# Editing a minibinder against F-box only protein 41-like

The target was F-box only protein 41-like from Clupeocephala, possibly a single domain of it.

Target sequence: MGHEVVWALGAGCRNMTSLQVAPLHPCQQPARFSNRCLQTIGRCWPHLRVLSVGGAGCNIQGLSLLVRRCVGLQVLELERVAELGQKGAAELCREGLQNLETLLLTSTPVTPEALLHFNNVCRNLRSIIVQIGITDHFEETDSPEAKRQYNEMVNKLQALKKRPGLSEVLQIKADVSV

Starting binder: GERSVSLEFFFDLAVRDEGGRRAELFSFRLRLTFPEEEAERVYRILRAERAYYEELFRDYRRRRRRRRR

In silico complex, binder last:
């Protein structure tokens, strides 16, 4: 989806409350959906409550422009965004997310420090969901090595729940353990 | 309360070359939620954008035929 569709929808429908944009194929080029789209979404729909966006063309700079404008955002999903560290989390929380209740990270690497930051700063945050699947990280899912690496990743994420600030908020949704 | 509607819209236009590799023009899915009274306008906008991409696809196919592949 390119900027032209976002602009046409913004001009024609001003009262959008939920927008979810997902590529149908994992190998889509990120140039079509990018920070320019995020900026336009923020300008056109400041009353969005639910947003799902992502792809390699989207980064913290573009997301910051969006969250600054979408002040009522309650649900944010980031899909296939570059690793979200503490600096990125702090930038987003400084610019917006004051009403955020659910953060969903799908195939989006995230650090423990970023998760702690969201939980400490976003006062309405009730749920952080990290979704991963073995196919998100490996082409061949039947190999013993791929299964072991996936299980190690899941265990690392589950260990984050031992932190006092995250135990009540963080959920890890992964494929059935192997 | 005010009624809201949800629309799911798919754009998936691709061709395959002689080697069976996929030559993708564009592909994405939208899920939108908005007041019911805006449904016709939203549908019209998405339908027009779909028609634009379908015309690009037909033009791409005409060019390939002229090249005798």
């Amino acid at each position: 989806m390119g900027h032209e569709v976002v602009w046409a929808l913004g001009a024609g429908c001003r009262n959008m409350t939920s927008l979810q944009v997902a590529p149908l194929h994992p190998c889509q080029q990120p140039a079509r959906f990018s920070n320019r789209c995020l900026q336009t979404i923020g300008r056109c729909w400041p009353h969005l409550r639910v947003l799902s966006v992502g792809g390699a063309g989207c980064n913290i700079q573009g997301l910051s422009l969006l969250v600054r404008r979408c002040v009522g955002l309650q649900v944010l999903e980031l899909e296939r965004v570059a690793e979200l560290g503490q600096k990125g989390a702090a930038e987003l929380c400084r610019e917006g997310l004051q009403n955020l209740e659910t953060l969903l990270l799908t195939s989006t690497p995230v650090t423990p420090e970023a998760l702690l930051h969201f939980n400490n700063v976003c006062r309405n945050l009730r749920s952080i969901i990290v979704q991963i699947g073995i196919t998100d990280h490996f082409e061949e899912t039947d190999s013993p090595e791929a299964k072991r690496q996936y299980n190690e990743m899941v265990n690392k994420l589950q260990a984050l729940k031992k932190r006092p600030g995250l135990s009540e908020v963080l959920q890890i949704k992964a494929d059935v353990s192997v | 309360g005010e009624r809201s509607v949800s629309l799911e819209f798919f754009f998936d236009l691709a061709v395959r070359d002689e080697g069976g590799r996929r030559a993708e023009l564009f592909s994405f899915r939208l899920r939108l939620t908005f007041p019911e009274e805006e449904a016709e306008r939203v549908y019209r906008i998405l339908r027009a954008e779909r028609a634009y991409y379908e015309e690009l696809f037909r033009d791409y196919r005409r060019r390939r035929r002229r090249r005798r592949r």

Every structure and binding effect described here was computed, and none was measured.

## Candidate 1

With alanine in place of the binder's Pro35, computed binding stayed about level. Position 35 lay in the binder's second strand, where removing a proline ring would allow the backbone more freedom. The starting design had no reliable placement on the target, however, and neither did this candidate, so there were no contacts to compare. The starting design remained the parent sequence.

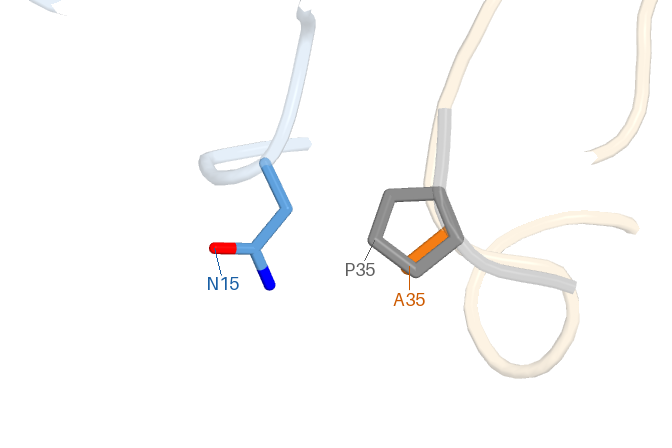
Alanine in place of binder Pro35 near target Asn15, with the old side chain in gray, the new one in orange and target residues in blue. Each close-up shows one of several predicted models, with close polar atoms joined by dashes; the text goes by what most predictions agree on, which may be fewer bonds.

## Candidate 2

Tryptophan went in place of both Leu32, in the second strand, and Leu46, in the first helix. The pair was computed to be unfavorable. Two bulky rings may have been hard to accommodate where leucines had been, but that was a guess, since neither version settled into a trustworthy position on the target. Both leucines stayed.

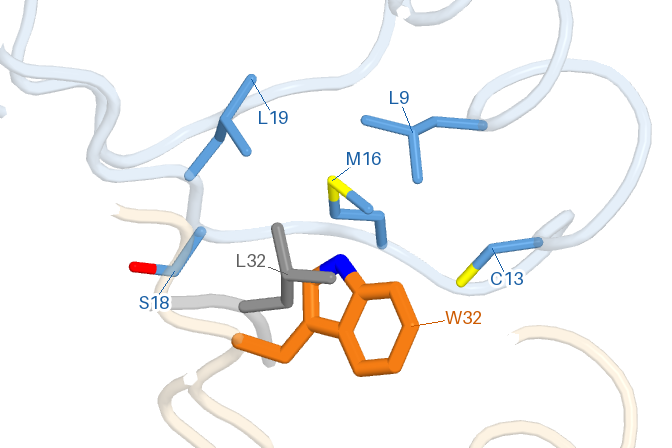
Tryptophan in place of binder Leu32, with target Leu9, Cys13, Met16, Ser18 and Leu19.

## Candidate 3

Leucine in place of Arg31 in the second strand, together with alanine in place of Leu46 in the first helix, was predicted to diminish binding. One edit removed a positive charge and the other shrank a hydrophobic side chain. The binding mode was still uncertain, so contacts offered no explanation. Both candidates that changed Leu46 had fared worse, but each carried a second edit that could have been responsible. The parent sequence was unchanged.

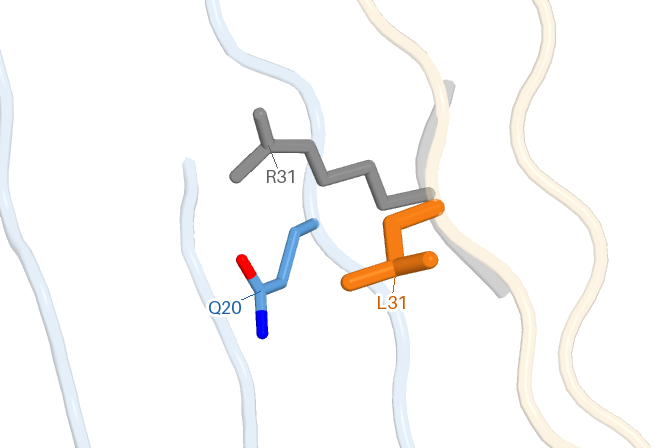
Leucine in place of binder Arg31, beside target Gln20.

## Candidate 4

Glycine in place of Ser27 made little difference to computed binding. The edit stripped a small polar side chain from the second strand and loosened the backbone there. With or without it, the binder lacked a well-defined site on the target, and it was not carried forward.

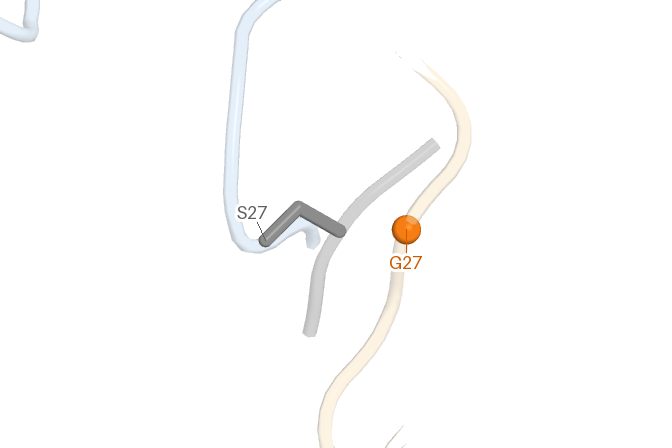
Glycine in place of binder Ser27, with the old binder laid onto the new pose and no target residue near enough to draw.

## Candidate 5

This candidate had valine in place of Phe10 in the first strand and isoleucine in place of Glu49 in the first helix. Computed binding went up sharply, and a credible complex appeared. The binder's Val10 rested against target Leu24, while its Ile49 lay against Val5 on a target helix.

Both contacts paired aliphatic side chains. Burying a glutamate against a valine would mean stripping water from a charge with nothing to compensate, so isoleucine plausibly suited that surface much better. Valine, for its part, favors strands and takes less room than phenylalanine. Because the edits arrived together, neither could be given the credit alone. Both entered the new parent sequence.

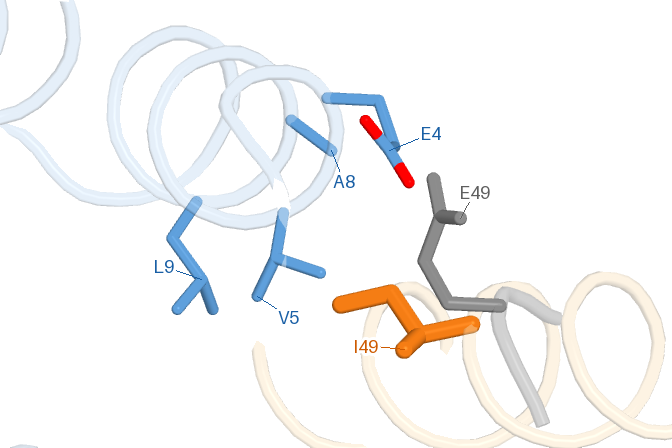
Isoleucine in place of binder Glu49, with target Glu4, Val5, Ala8 and Leu9.

## Candidate 6

Phenylalanine in place of Glu38, in the first helix, was computed to be roughly neutral. The glutamate had touched target Cys13 and made hydrogen bonds to Asn15 and the backbone of Arg14. The ring could not make those bonds and instead leaned on Cys13 and Asn15.

Elsewhere, binder Leu46 reached target Leu9, while binder Val42 and Ile45 lost touch with target Cys13 and Gly12, respectively. The gains and losses seemed to cancel along this target loop, and Glu38 was retained.

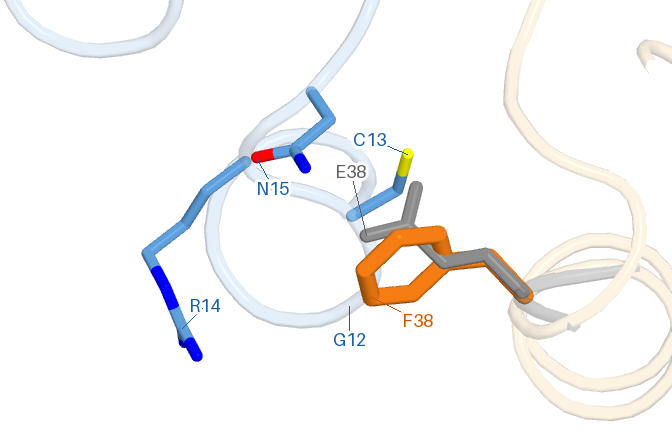
Phenylalanine in place of binder Glu38, with target Gly12, Cys13, Arg14 and Asn15.

## Candidate 7

Computed binding went down with proline in place of Val10. Valine had sat against target Leu24, which proline only grazed. The binder's Asp12 also lost its hydrogen bond to target His25, and its Tyr52 came away from target Glu4. New contacts, from binder Ser27 to target Gln28 and from binder Phe28 to target Val21 and Ala31, apparently did not compensate.

Proline has no backbone NH and fits poorly within most strands, so it may have distorted the first strand and shifted its neighbors. The parent sequence kept Val10.

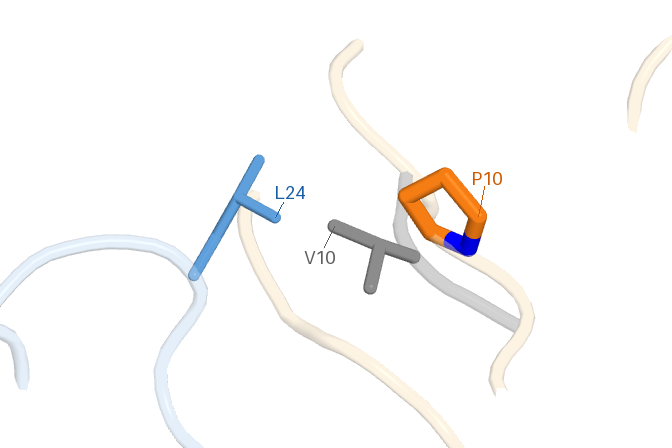
Proline in place of binder Val10, next to target Leu24.

## Candidate 8

Glutamate in place of Arg41 left predicted binding essentially unchanged. Both residues lay against target Gly12 from the binder's first helix. That a charge reversal mattered so little suggested that the contact relied on the carbon portion of the side chain more than on its charged tip. The edit was not adopted.

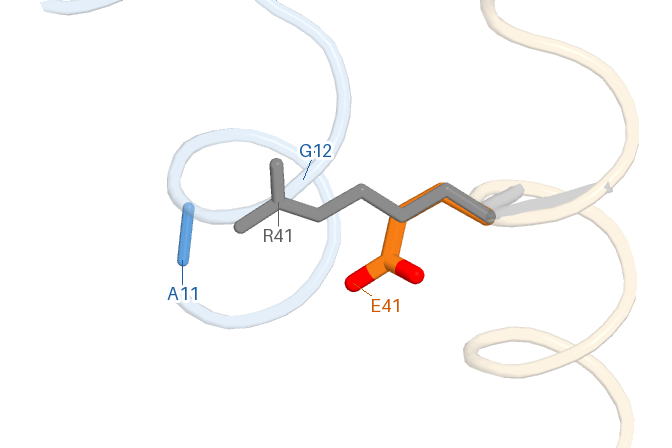
Glutamate in place of binder Arg41, with target Ala11 and Gly12.

## Candidate 9

The edit here was phenylalanine in place of Tyr52, also in the first helix, and computed binding held steady. Tyrosine had rested on target Glu4, whereas phenylalanine, lacking only the hydroxyl, had no lasting contact with the target. That contact therefore appeared to contribute little. Tyr52 stayed in the parent sequence.

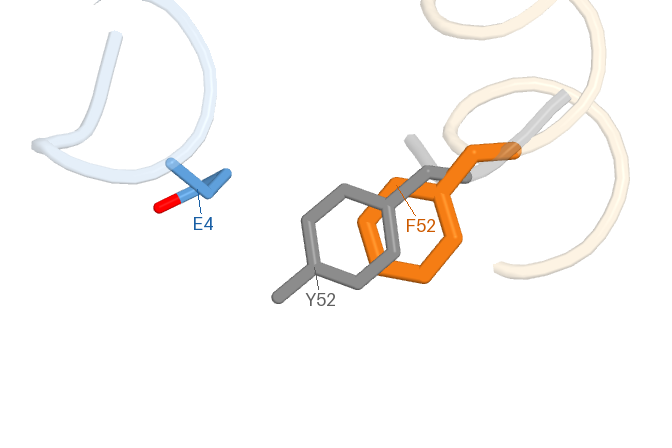
Phenylalanine in place of binder Tyr52, near target Glu4.

## Candidate 10

Glycine in place of Ser27, now alongside Val10 and Ile49, was predicted to boost binding. Serine had only brushed target Pro23 and Leu24. Glycine formed a backbone-to-backbone hydrogen bond with Leu24, and its backbone also bonded to target Gln29. Nearby, binder Leu25 settled against target His25 and Gln28, and binder Phe26 against target Arg32. Binder Val10 and Phe34 gave up their respective contacts with target Leu24 and Met16.

Having no side chain probably let the second strand approach this target loop closely enough for its backbone to bond. The same edit had done little in candidate 4, presumably because that binder had no settled interface to refine. This candidate became the parent sequence.

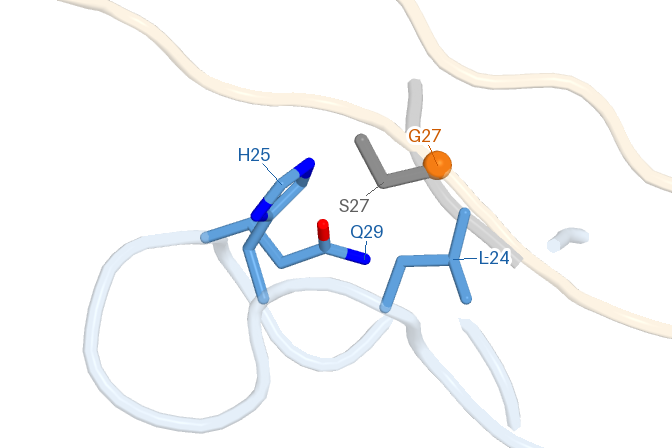
Glycine in place of binder Ser27, with target Leu24, His25 and Gln29.

## Candidate 11

Isoleucine in place of Leu32 had no clear effect on computed binding. From the second strand, leucine had contacted target Leu9 and Met16. Isoleucine kept Met16 and exchanged Leu9 for Leu19. This hydrophobic patch seemed to accept either isomer, and the parent sequence was left alone.

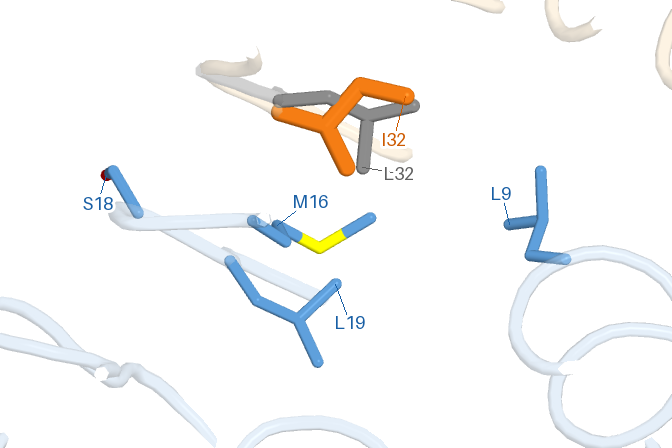
Isoleucine in place of binder Leu32, among target Leu9, Met16, Ser18 and Leu19.

## Candidate 12

Glutamate in place of Ser4, in the first strand, was combined with isoleucine in place of Leu32. Predicted binding was much the same as for the parent sequence. Serine had made no consistent contact, while glutamate gained a hydrogen bond to target Thr17 and a salt bridge with target Arg49. Isoleucine again swapped target Leu9 for Leu19 while holding Met16, and binder Leu30 lost contact with target Val21. That loss might have offset the polar gains, or those gains might have been worth little. Neither edit was kept.

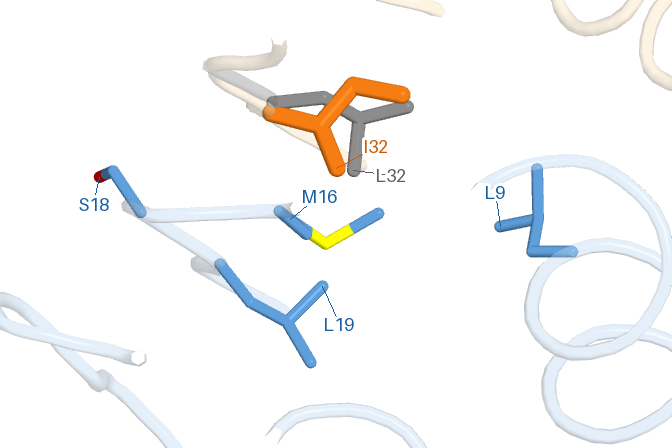
Isoleucine in place of binder Leu32 in this double edit, with target Leu9, Met16, Ser18 and Leu19.

## Candidate 13

Threonine in place of Phe28 in the second strand and valine in place of Ile49 in the first helix were together computed to be strongly unfavorable. Threonine still touched target Met1, as phenylalanine had, and added a hydrogen bond to the backbone of target Ala22. Valine still met target Val5. Binder Glu38 gained contact with target Asn15, while binder Tyr53 lost its hydrogen bond to the backbone of target Gly2.

These modest shifts did not readily explain so large a drop. Both edits shrank hydrophobic side chains near the target's N-terminus, so looser packing was a plausible cause, though their separate effects were unknown. The parent sequence retained Phe28 and Ile49.

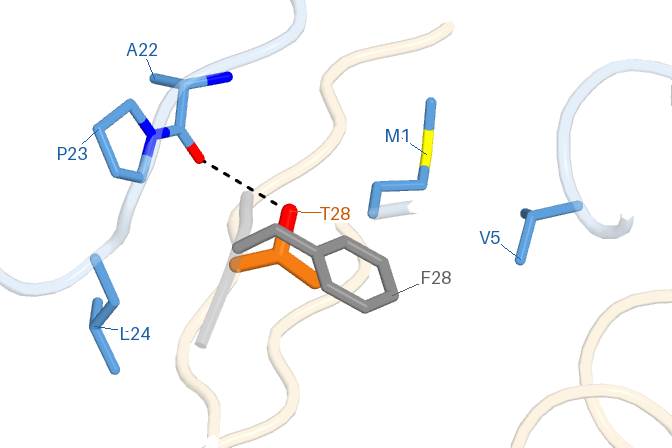
Threonine in place of binder Phe28, with target Met1, Val5, Ala22, Pro23 and Leu24.

## Candidate 14

On its own, glutamate in place of Ser4 neither raised nor lowered computed binding appreciably. Where serine had no stable partner, glutamate lay against target Thr17, hydrogen-bonded to it and again paired with target Arg49. No other contact was lost this time, which suggested that these interactions were themselves worth little, perhaps because water competes well for such groups. Ser4 remained.

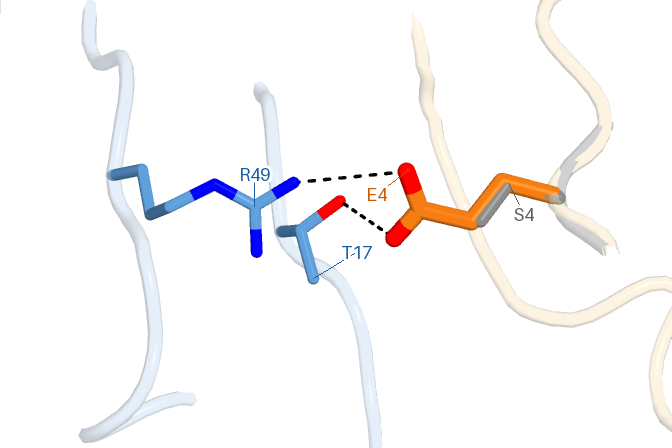
Glutamate in place of binder Ser4, with target Thr17 and Arg49.

## Candidate 15

With valine in place of Leu25 in the second strand and serine in place of Glu37 in the first helix, predicted binding hardly moved. Valine preserved leucine's contacts with target His25 and Gln28, although binder Phe26 slipped off target Arg32. Position 37 had no persistent target contact with either side chain. Both sites appeared tolerant of these smaller residues, and neither edit was carried forward.

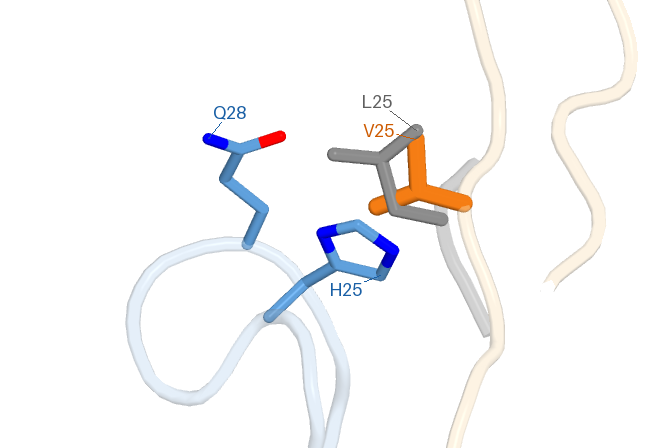
Valine in place of binder Leu25, with target His25 and Gln28.

## Candidate 16

Proline in place of Val10, paired with alanine in place of Arg29 in the second strand, was predicted to diminish binding. Position 10 only skimmed target Leu24 before and after. Alanine kept the arginine's contact with Leu24 and its backbone hydrogen bond to target Ala22.

The differences lay elsewhere. Binder Leu25, Phe26 and Gly27 lost their respective links to target Gln28, Arg32 and Gln29, while binder Phe28, Leu32 and Phe34 gained contacts with target Val21, Leu19 and Met16. Strand distortion by proline would fit both this result and candidate 7, although the alanine could also have contributed. The parent sequence stood.

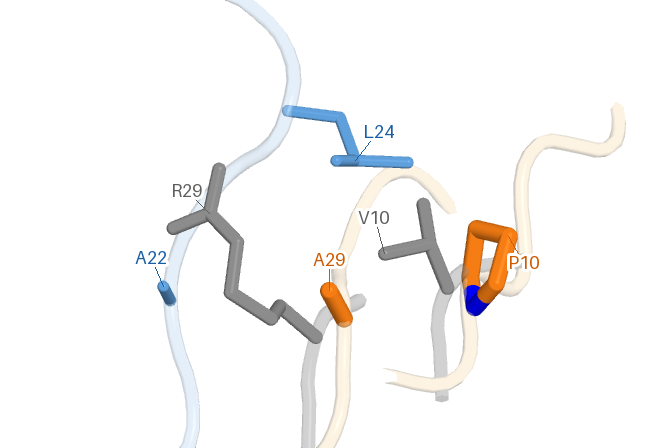
Alanine in place of binder Arg29 and proline in place of binder Val10, with target Ala22 and Leu24.

## The best design and what the target wanted

Candidate 10 was the best overall, with valine in place of Phe10, glycine in place of Ser27 and isoleucine in place of Glu49. Its predicted binding was far better than that of the starting design, and its interface was modelled with confidence.

Final binder: GERSVSLEFVFDLAVRDEGGRRAELFGFRLRLTFPEEEAERVYRILRAIRAYYEELFRDYRRRRRRRRR

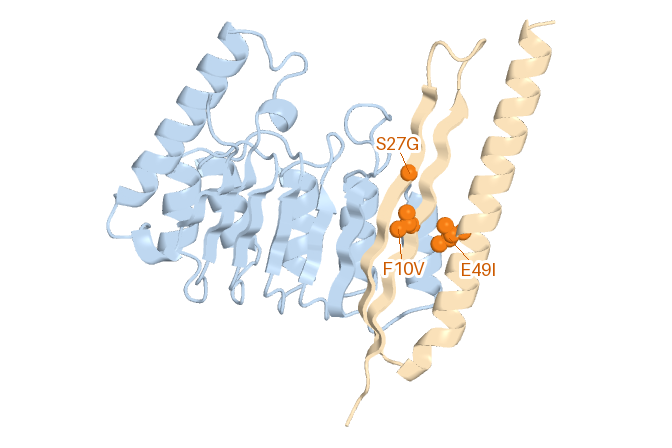
The whole final complex, with the target in pale blue, the binder in pale orange and side chains that differ from the start as orange spheres.

The predictions favored a binder strand paired with the target's strand and the loop after it. Binder Thr33 made backbone hydrogen bonds with target Thr17 and Ser18, Arg31 with Gln20, Arg29 with Ala22, and Gly27 with Leu24. Glycine was preferred to serine at position 27 once the binder had a defined site.

They also favored hydrophobic cover for the target's N-terminal region. Binder Phe28 and Leu30 met target Met1, and leucine or isoleucine at position 32 met target Met16. From the binder's helix, Ile45 covered target Ala8, Leu9 and Gly12, while Ile49 and Tyr53 covered Val5, with Tyr53 also bonding to Gly2 and Glu4. Of these, positions 30, 45 and 53 were never edited, so their roles rested on modelled contacts alone.

Binder positions 4, 25, 37, 38, 41 and 52 accepted the alternatives tried, and an added salt bridge brought no predicted gain. The predictions argued against proline at position 10 and against shrinking Phe28 and Ile49 together. They favored valine at position 10 combined with isoleucine at position 49, which kept a charged side chain off the target's Val5.